# A nanobody against serine acetyltransferase

The target is serine acetyltransferase from Enterobacterales.

Target sequence: MRTETKYKIYADFFRASRKSGIARLIKSLFQQNYVGFNYIFTLRLHNDFHAKKRNIFERICFRLLVKNLKRLQIKYGIEIPHQASIGEGLLIPHFGGIVIHPNVKIGKNCTILQGVTIGNNLFKSREDVATIGDNVTIAAGAKIVGPVTIGDNVTIGANSVVTSDIEPNCIVAGMPAKIISRKESIVLNTDYLSFDEYQKR

Starting nanobody, numbered sequentially along the chain: EVQLVESGGGLVQPGGSLRLSCAASGRTSSIFQMGWFRQAPGQEREFVALITWDGSKIDYSDSAKGRFTISRDNAKNTVYLQMNSLKPEDTGVYFCAAQLSLFSAELYWGQGTQVTVSS

The predicted pose of the binder on its target:
């Protein structure tokens, strides 16, 4: 497994648990309150295998990963495709009704609540969808529509519909989403090691 | 599948008004947004207006702003385009379009209705 993938899994697990280490990680995969992390972990493993040449054993493992990812998608309603570009520290606190377009780009420390949709707008573009910065929280039921840029440290309120670009460091809500506050957004459990610090250990 | 049927086109004098209707049938519960495009002879289809099914977003082209109003009646599965202060440049075939999901590859189209603005 590549060091970049190990780091992403480390950060993802820390976001979900404030814990680290392989033993604690494995234990978490059998707990119901870690369904979101289990999905993210499976997605990260899939992408690591997808990006490299595979021996016969690795091909069998990859087929099992693909099958398990599909099973989790159907069972828990988490549709985040492997093509989506998503930085480290992804947190999914609750499952159900999550649908993410394959062309989405998301920075680090994103939080995605249940019922979130990130998709296209065919009245504007076929394939262009959101580019989302770092430390963004997308609250339950929010929809992000078409080719918009969402800045760093943005919080998108529950059931909001985002159809326009959002500047950094604000809280938006409503249908259509508008800035309701410029207060500092709080993103939990982001005090994990940087990549450089992680590599030195 | 969704079927779209436009109505309300016709001949009108400059400065006049028309109201277009687009009735949707079939899998209408899947519709995310609907809107209008228009096409003059020899030209590409151009965006006119859109409205989301939940009413959260309405958008107009620059040529439509201030003169056209898009609205919806979800009980009738129908979208309206009220066109006021019509100009000869507004002449063309007006197409209703629908997007069923935020992951659709293509719009659904109606057959079009002719609008002619002429003295």
């Amino acid at each position: 497994m590549r060091t970049e993938t190990k780091y992403k899994i480390y950060a993802d697990f820390f976001r979900a648990s404030r814990k680290s280490g392989i033993a604690r990680l494995i234990k978490s995969l059998f707990q119901q309150n870690y369904v979101g992390f289990n999905y993210i972990f499976t997605l990260r493993l899939h992408n690591d295998f997808h990006a490299k040449k595979r021996n016969i054993f690795e091909r069998i493992c990859f087929r099992l990963l693909v099958k398990n990812l599909k099973r989790l998608q159907i069972k828990y309603g988490i549709e985040i495709p492997h093509q989506a570009s998503i930085g480290e520290g992804l947190l999914i606190p609750h499952f159900g009704g999550i649908v993410i377009h394959p062309n989405v780009k998301i920075g680090k420390n994103c939080t995605i609540l249940q019922g979130v949709t990130i998709g296209n707008n065919l009245f504007k573009s076929r394939e262009d969808v959101a580019t989302i910065g770092d430390n963004v929280t997308i609250a339950a039921g929010a929809k992000i529509v078409g080719p918009v840029t969402i800045g760093d440290n943005v919080t998108i309120g529950a059931n909001s519909v985002v159809t326009s670009d959002i500047e950094p460091n604000c809280i938006v809500a409503g249908m259509p989403a508008k800035i309701i506050s410029r207060k500092e957004s709080i993103v939990l459990n982001t005090d994990y090691l940087s990549f450089d610090e992680y590599q030195k250990r | 599948e969704v079927q779209l049927v436009e109505s309300g086109g016709g001949l009108v004098q400059p400065g006049g008004s028309l109201r277009l209707s687009c009735a949707a049938s079939g899998r209408t519960s899947s519709i995310f947004q609907m809107g209008w495009f228009r096409q003059a002879p020899g030209q590409e289809r151009e965006f006119v207006a859109l409205i989301t099914w939940d009413g959260s977003k309405i958008d107009y082209s620059d040529s439509a702003k201030g003169r056209f109003t898009i609205s919806r009646d979800n009980a009738k599965n129908t979208v309206y385009l009220q066109m006021n202060s019509l100009k000869p440049e507004d002449t063309g075939v007006y197409f209703c379009a629908a997007q069923l999901s935020l992951f659709s590859a293509e719009l659904y189209w109606g057959q079009g209705t002719q609008v002619t603005v002429s003295s």

Every structure and binding effect described here is predicted by computation, and none has been measured in a laboratory.

## CDR1 and CDR2

Q: What happens when the binder's CDR1 takes the mutation G35D?

A: The predicted effect is negative. G35 only grazes target F123, and with aspartate there the variant cannot be placed reliably on the target. A likely reason is that the mutation puts a charged side chain beside an aromatic ring, where glycine takes up almost no room. The starting design remains the parent sequence, the one on which the next variant is built.

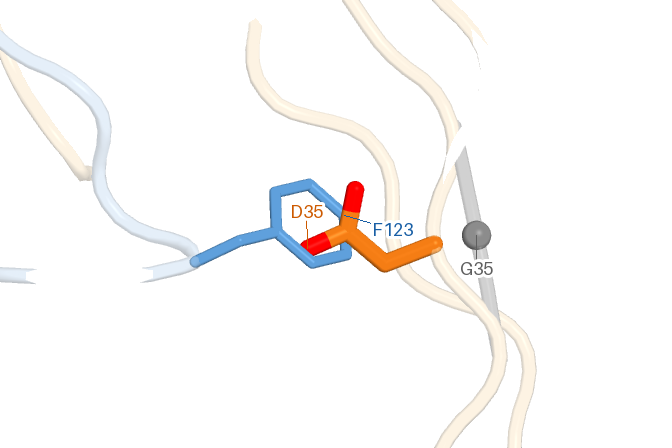
G35D beside target F123, overlaid on the parent's pose, with the old side chain in gray, the new one in orange and the target in blue. Throughout, dashed lines are the polar contacts of just the one model drawn; the text follows the consensus of the predictions, so the two can differ.

Q: What does S56F do in CDR2?

A: It has a positive predicted effect. Serine rests against target M175, while phenylalanine keeps that contact and also reaches target V161. Both neighbors are nonpolar, so the ring probably covers a hydrophobic surface that the small, polar serine leaves exposed. S56F joins the parent sequence.

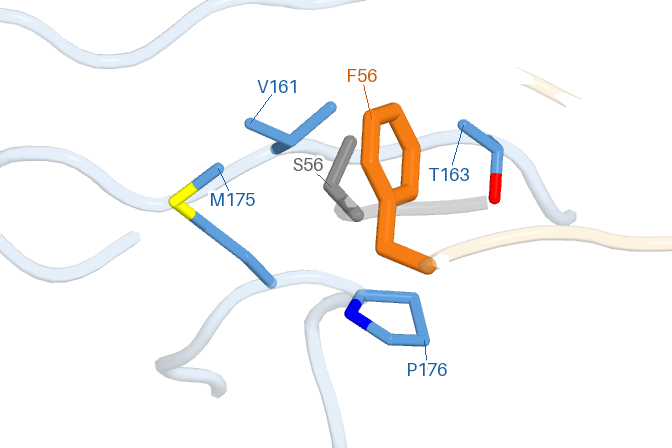
S56F with target V161, T163, M175 and P176.

## CDR3 and the neighboring loops

Q: How does F56Y + A97V + S101F + L102I compare with this parent?

A: The predicted effect is strongly negative, and no dependable bound structure emerges. In the parent, F56 lies on target V161 and M175, A97 sits against target F123, and S101 brushes target N120. L102 packs against target G119 and V145 while its backbone hydrogen-bonds to the backbone of N120. Added bulk at 97 or 101, a new hydroxyl at 56 or altered branching at 102 could each be responsible. The parent stays.

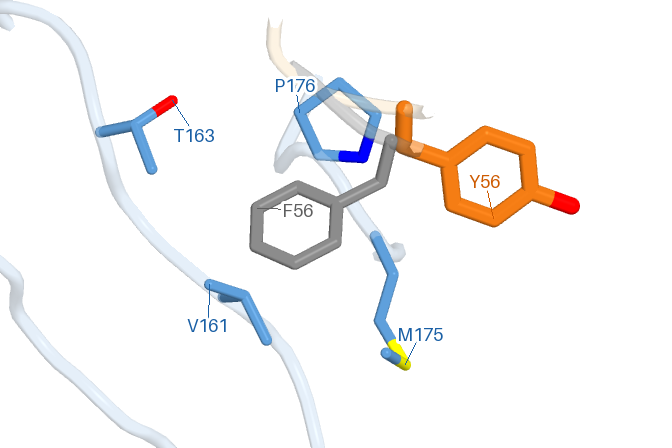
F56Y, overlaid on the parent's pose, with target V161, T163, M175 and P176.

Q: And L50I + D59Q + A97I + L102V?

A: Here too the predicted effect is negative by a wide margin, with no trustworthy pose. Binder L50 and A97 both contact target F123, so their replacements may reshape the space that holds its ring. D59Q removes the charge behind a salt bridge to target K124, and L102V shortens the side chain that meets target G119 and V145. These possible costs cannot be separated, and none of the mutations is kept.

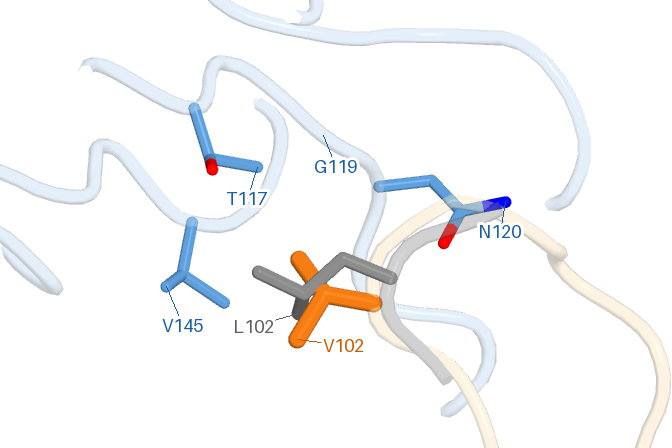
L102V, overlaid on the parent's pose, with target T117, G119, N120 and V145.

Q: What does L102G do on its own?

A: Its predicted effect is negative, so leucine stays. The variant's position on the target becomes uncertain. Glycine could in principle still make the backbone hydrogen bond to target N120, but it has no side chain to lay against target G119 and V145. This suggests that leucine's packing matters, perhaps along with the restraint it places on the loop.

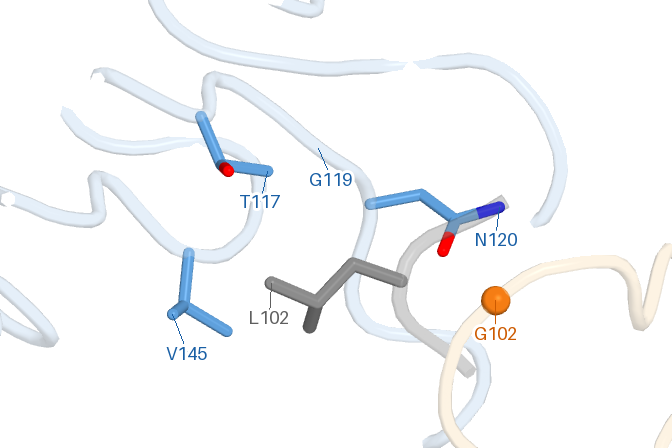
L102G, overlaid on the parent's pose, with target T117, G119, N120 and V145.

Q: What comes of G35A + D54S + L102N + E106V?

A: A large negative effect is predicted, and the complex cannot be modelled with confidence. Three of these binder positions make only glancing contact in the parent: G35 with target F123, D54 with target M175, and E106 with target L122 and R126. L102N puts a polar amide where leucine meets target G119 and V145, which makes it a plausible cause, though this variant does not isolate it. The parent is unchanged.

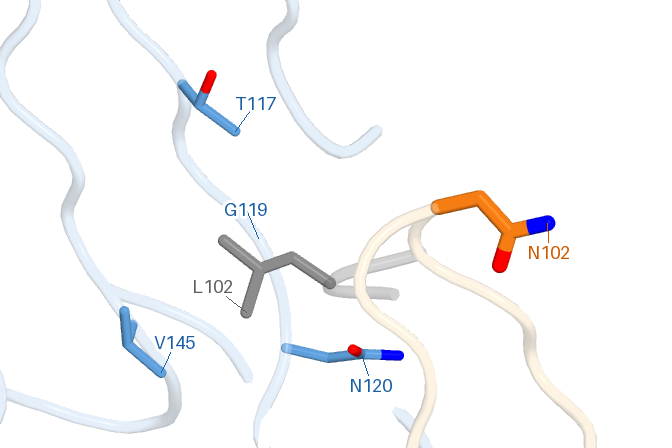
L102N, overlaid on the parent's pose, with target T117, G119, N120 and V145.

## Individual positions along CDR3

Q: What is the effect of A105E?

A: The predicted effect is positive, and A105E enters the parent sequence. The backbone of A105 hydrogen-bonds to target R126, whereas E105 only skims target L122 and R126. The contacts therefore do not explain the gain. A general attraction between glutamate and the arginine is conceivable, but E105 forms no salt bridge in the model.

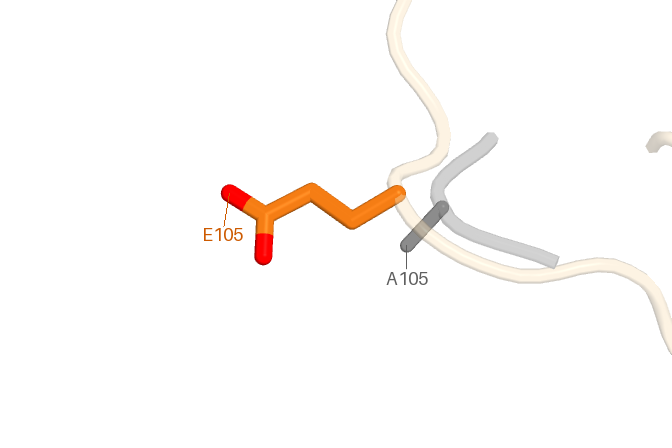
A105E, with no target residue close enough to be drawn.

Q: Two residues along, what about L107H?

A: This mutation has a sharply negative predicted effect. L107 nestles against target L122 and F123, and the histidine variant has no convincing pose. A flat, polar imidazole is probably a poor substitute for leucine against two hydrophobic side chains. L107 is retained.

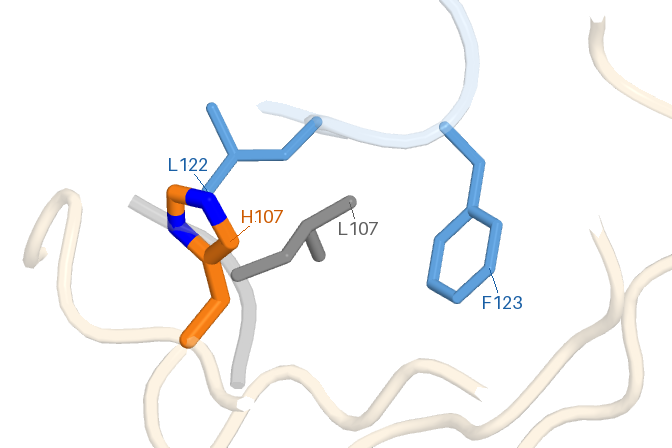
L107H, overlaid on the parent's pose, with target L122 and F123.

Q: How does L102F fare?

A: The effect is predicted to be strongly negative, and the parent stands. In this parent, L102 fits against target T117, G119 and V145 and keeps its backbone bond to N120. With phenylalanine, no reliable placement is found. Since both glycine and a larger hydrophobic ring do worse than leucine, the site appears to select for size and shape as well as nonpolar character.

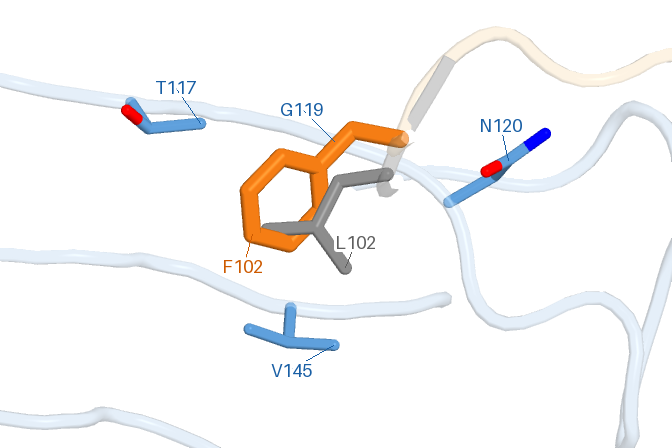
L102F with target T117, G119, N120 and V145.

Q: Next door, what does F103M do?

A: For F103M the predicted effect is positive. F103 spreads over target V99, I100, H101, T117, I118 and G119. Methionine keeps only the V99 to H101 stretch, but binder L102 now also reaches target K143. The slimmer, more flexible side chain may let the loop settle better, so broader contact at one residue need not mean a better design. F103M is carried forward.

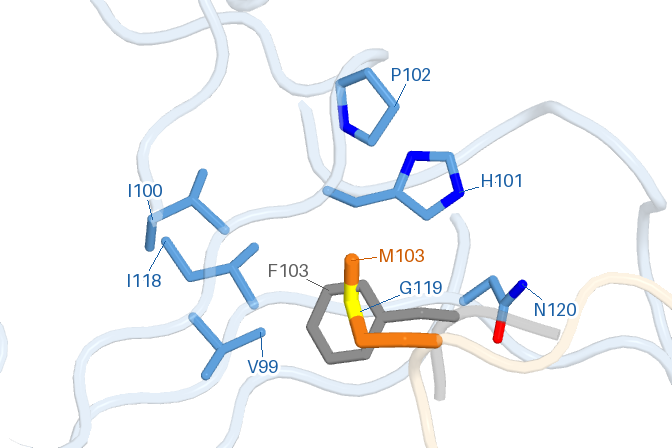
F103M with target V99, I100, H101, P102, I118, G119 and N120.

## Contacts across all three loops

Q: What follows from M34E + F56Y + Q99V + L107I?

A: The predicted effect is heavily negative, leaving no credible pose and no change to the parent. Binder Q99 hydrogen-bonds to target N120 and to the backbone of target L122, and valine's side chain can do neither. M34E adds a charge at a position that usually faces the nanobody's core and here just touches target F123. F56Y alters the ring on target V161, M175 and P176, and L107I alters the fit to target L122 and F123. Tyrosine at 56 appears only alongside other mutations, so its own effect is unknown.

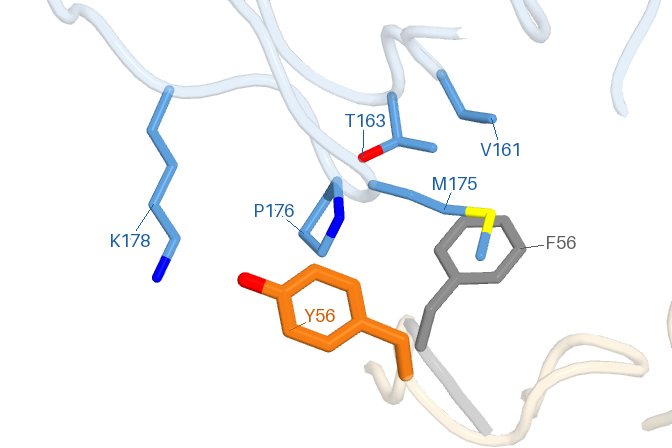
F56Y, overlaid on the parent's pose, with target V161, T163, M175, P176 and K178.

Q: What about F32L + Q99H + S101D + L102F?

A: Again the prediction is a large negative effect, with the binder's placement unresolved. F32L shrinks a side chain lying on target V145, Q99H changes the group that bonds to target N120 and L122, and S101D brings a charge near N120. L102F replaces the leucine that touches target T117, G119, K143 and V145. It is very damaging alone on an earlier parent and could account for the result, so little can be concluded about the other three. All four are dropped.

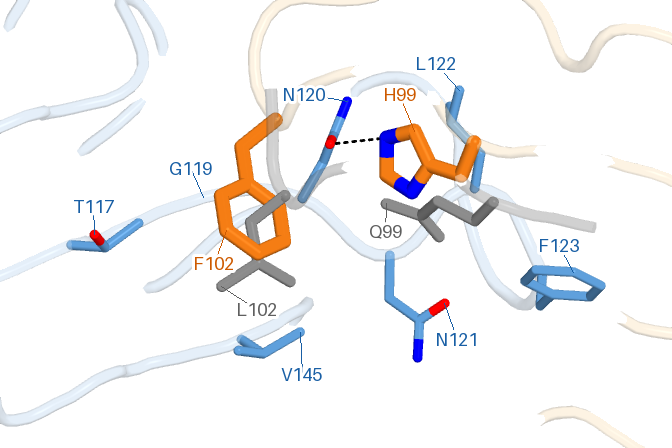
L102F and Q99H with target T117, G119, N120, N121, L122, F123 and V145.

## The surfaces around target M175 and N121

Q: What does F56A do to the binder's CDR2 contact?

A: Its predicted effect is negative. F56 covers target V161, M175 and P176, while alanine reaches only M175. Binder L102 also loses its contact with target K143. Phenylalanine does better than both serine and alanine here, which suggests that the patch rewards a large nonpolar surface. F56 stays.

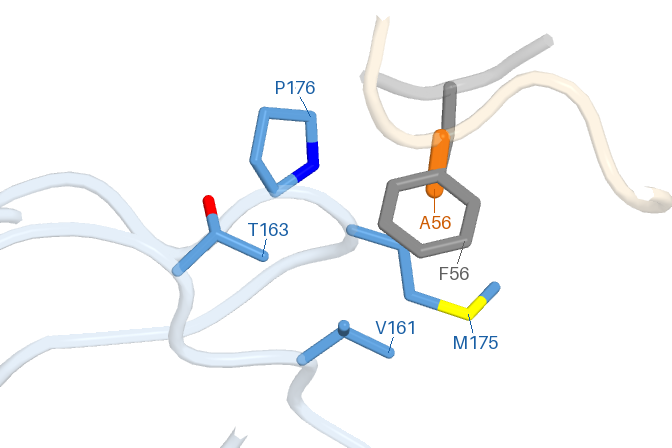
F56A with target V161, T163, M175 and P176.

Q: In CDR1, what does Q33M change?

A: The predicted effect is about neutral, and the parent keeps glutamine. Q33 hydrogen-bonds to target N121 and leans on target F123. Methionine gives up the bond and packs against both residues. The added packing may roughly repay the lost polar interaction.

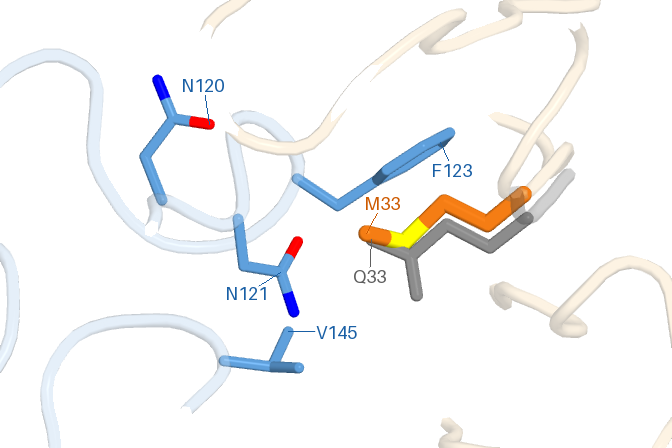
Q33M with target N120, N121, F123 and V145.

Q: What happens with Q33M + W53R + S101G + S104A?

A: Together they have a positive predicted effect, and all four are adopted. M33 again trades the hydrogen bond to target N121 for packing on N121 and F123. Neither tryptophan nor arginine at 53 touches the target consistently, and G101 loses serine's faint contact with target N120. A104 preserves the hydrogen bond to N120, which comes from the binder's backbone and needs no serine hydroxyl.

Elsewhere, binder F47 and D59 gain packing against target K124, and binder K57 gains a hydrogen bond to target S164. In exchange, L102 leaves target G119, M103 leaves target I100, and binder E106 loses a salt bridge to target R126. The binder seems to shift slightly in its seat. Q33M is neutral alone, and no single mutation can be given the credit.

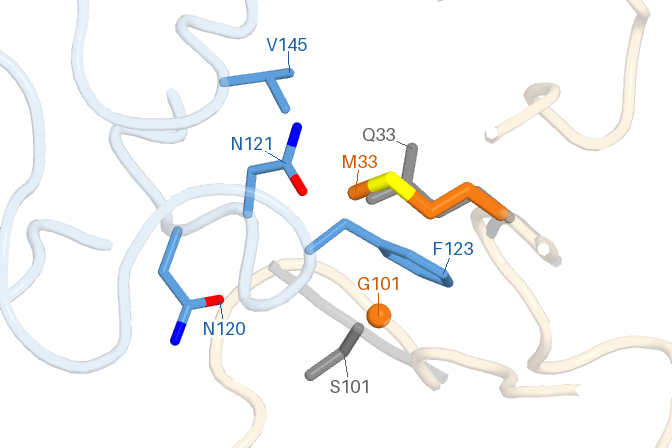
Q33M and S101G with target N120, N121, F123 and V145.

## What this target wants from a binder

The best design overall carries Q33M + W53R + S56F + S101G + F103M + S104A + A105E. Its interface is modelled with confidence, and its predicted binding is far better than the starting design's.

Final sequence: EVQLVESGGGLVQPGGSLRLSCAASGRTSSIFMMGWFRQAPGQEREFVALITRDGFKIDYSDSAKGRFTISRDNAKNTVYLQMNSLKPEDTGVYFCAAQLGLMAEELYWGQGTQVTVSS

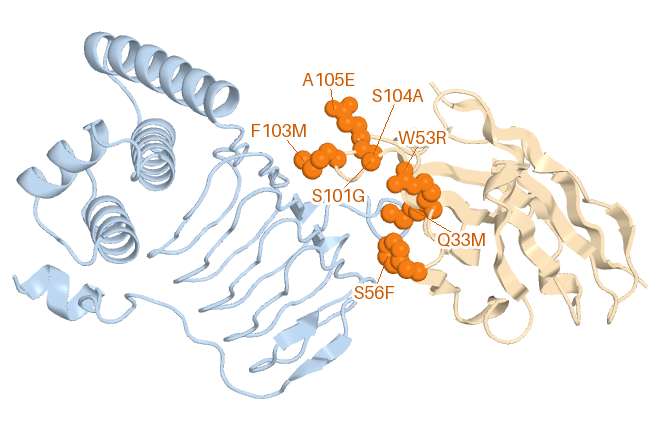
The whole final complex, with the target in pale blue, the binder in pale orange and the side chains that differ from the start as orange spheres.

The predictions favor a hydrophobic cradle for target F123, formed by binder M33, F37, F47, L50, A97 and L107, with glutamine serving about as well at 33. Along the target's N120 to L122 loop, they favor designs that keep the hydrogen bonds from binder Q99 and from the backbone at 102 and 104, although Q99 is never changed alone.

They favor leucine at binder position 102 against target T117, K143 and V145, and flexible methionine at 103 against target V99 and H101. At 56 they favor phenylalanine, spanning target V161, M175 and P176. Around the edge, the best design pairs binder D59 with target K124 and binder K57 with target S164, and glutamate is preferred to alanine at 105 for reasons the contacts leave open.

The predictions disfavor aspartate at 35 and histidine at 107, both beside target F123, as well as small side chains at 56 and either glycine or phenylalanine at 102. Every combination that replaces L102 or Q99 also does much worse, so those two are the safest to leave alone.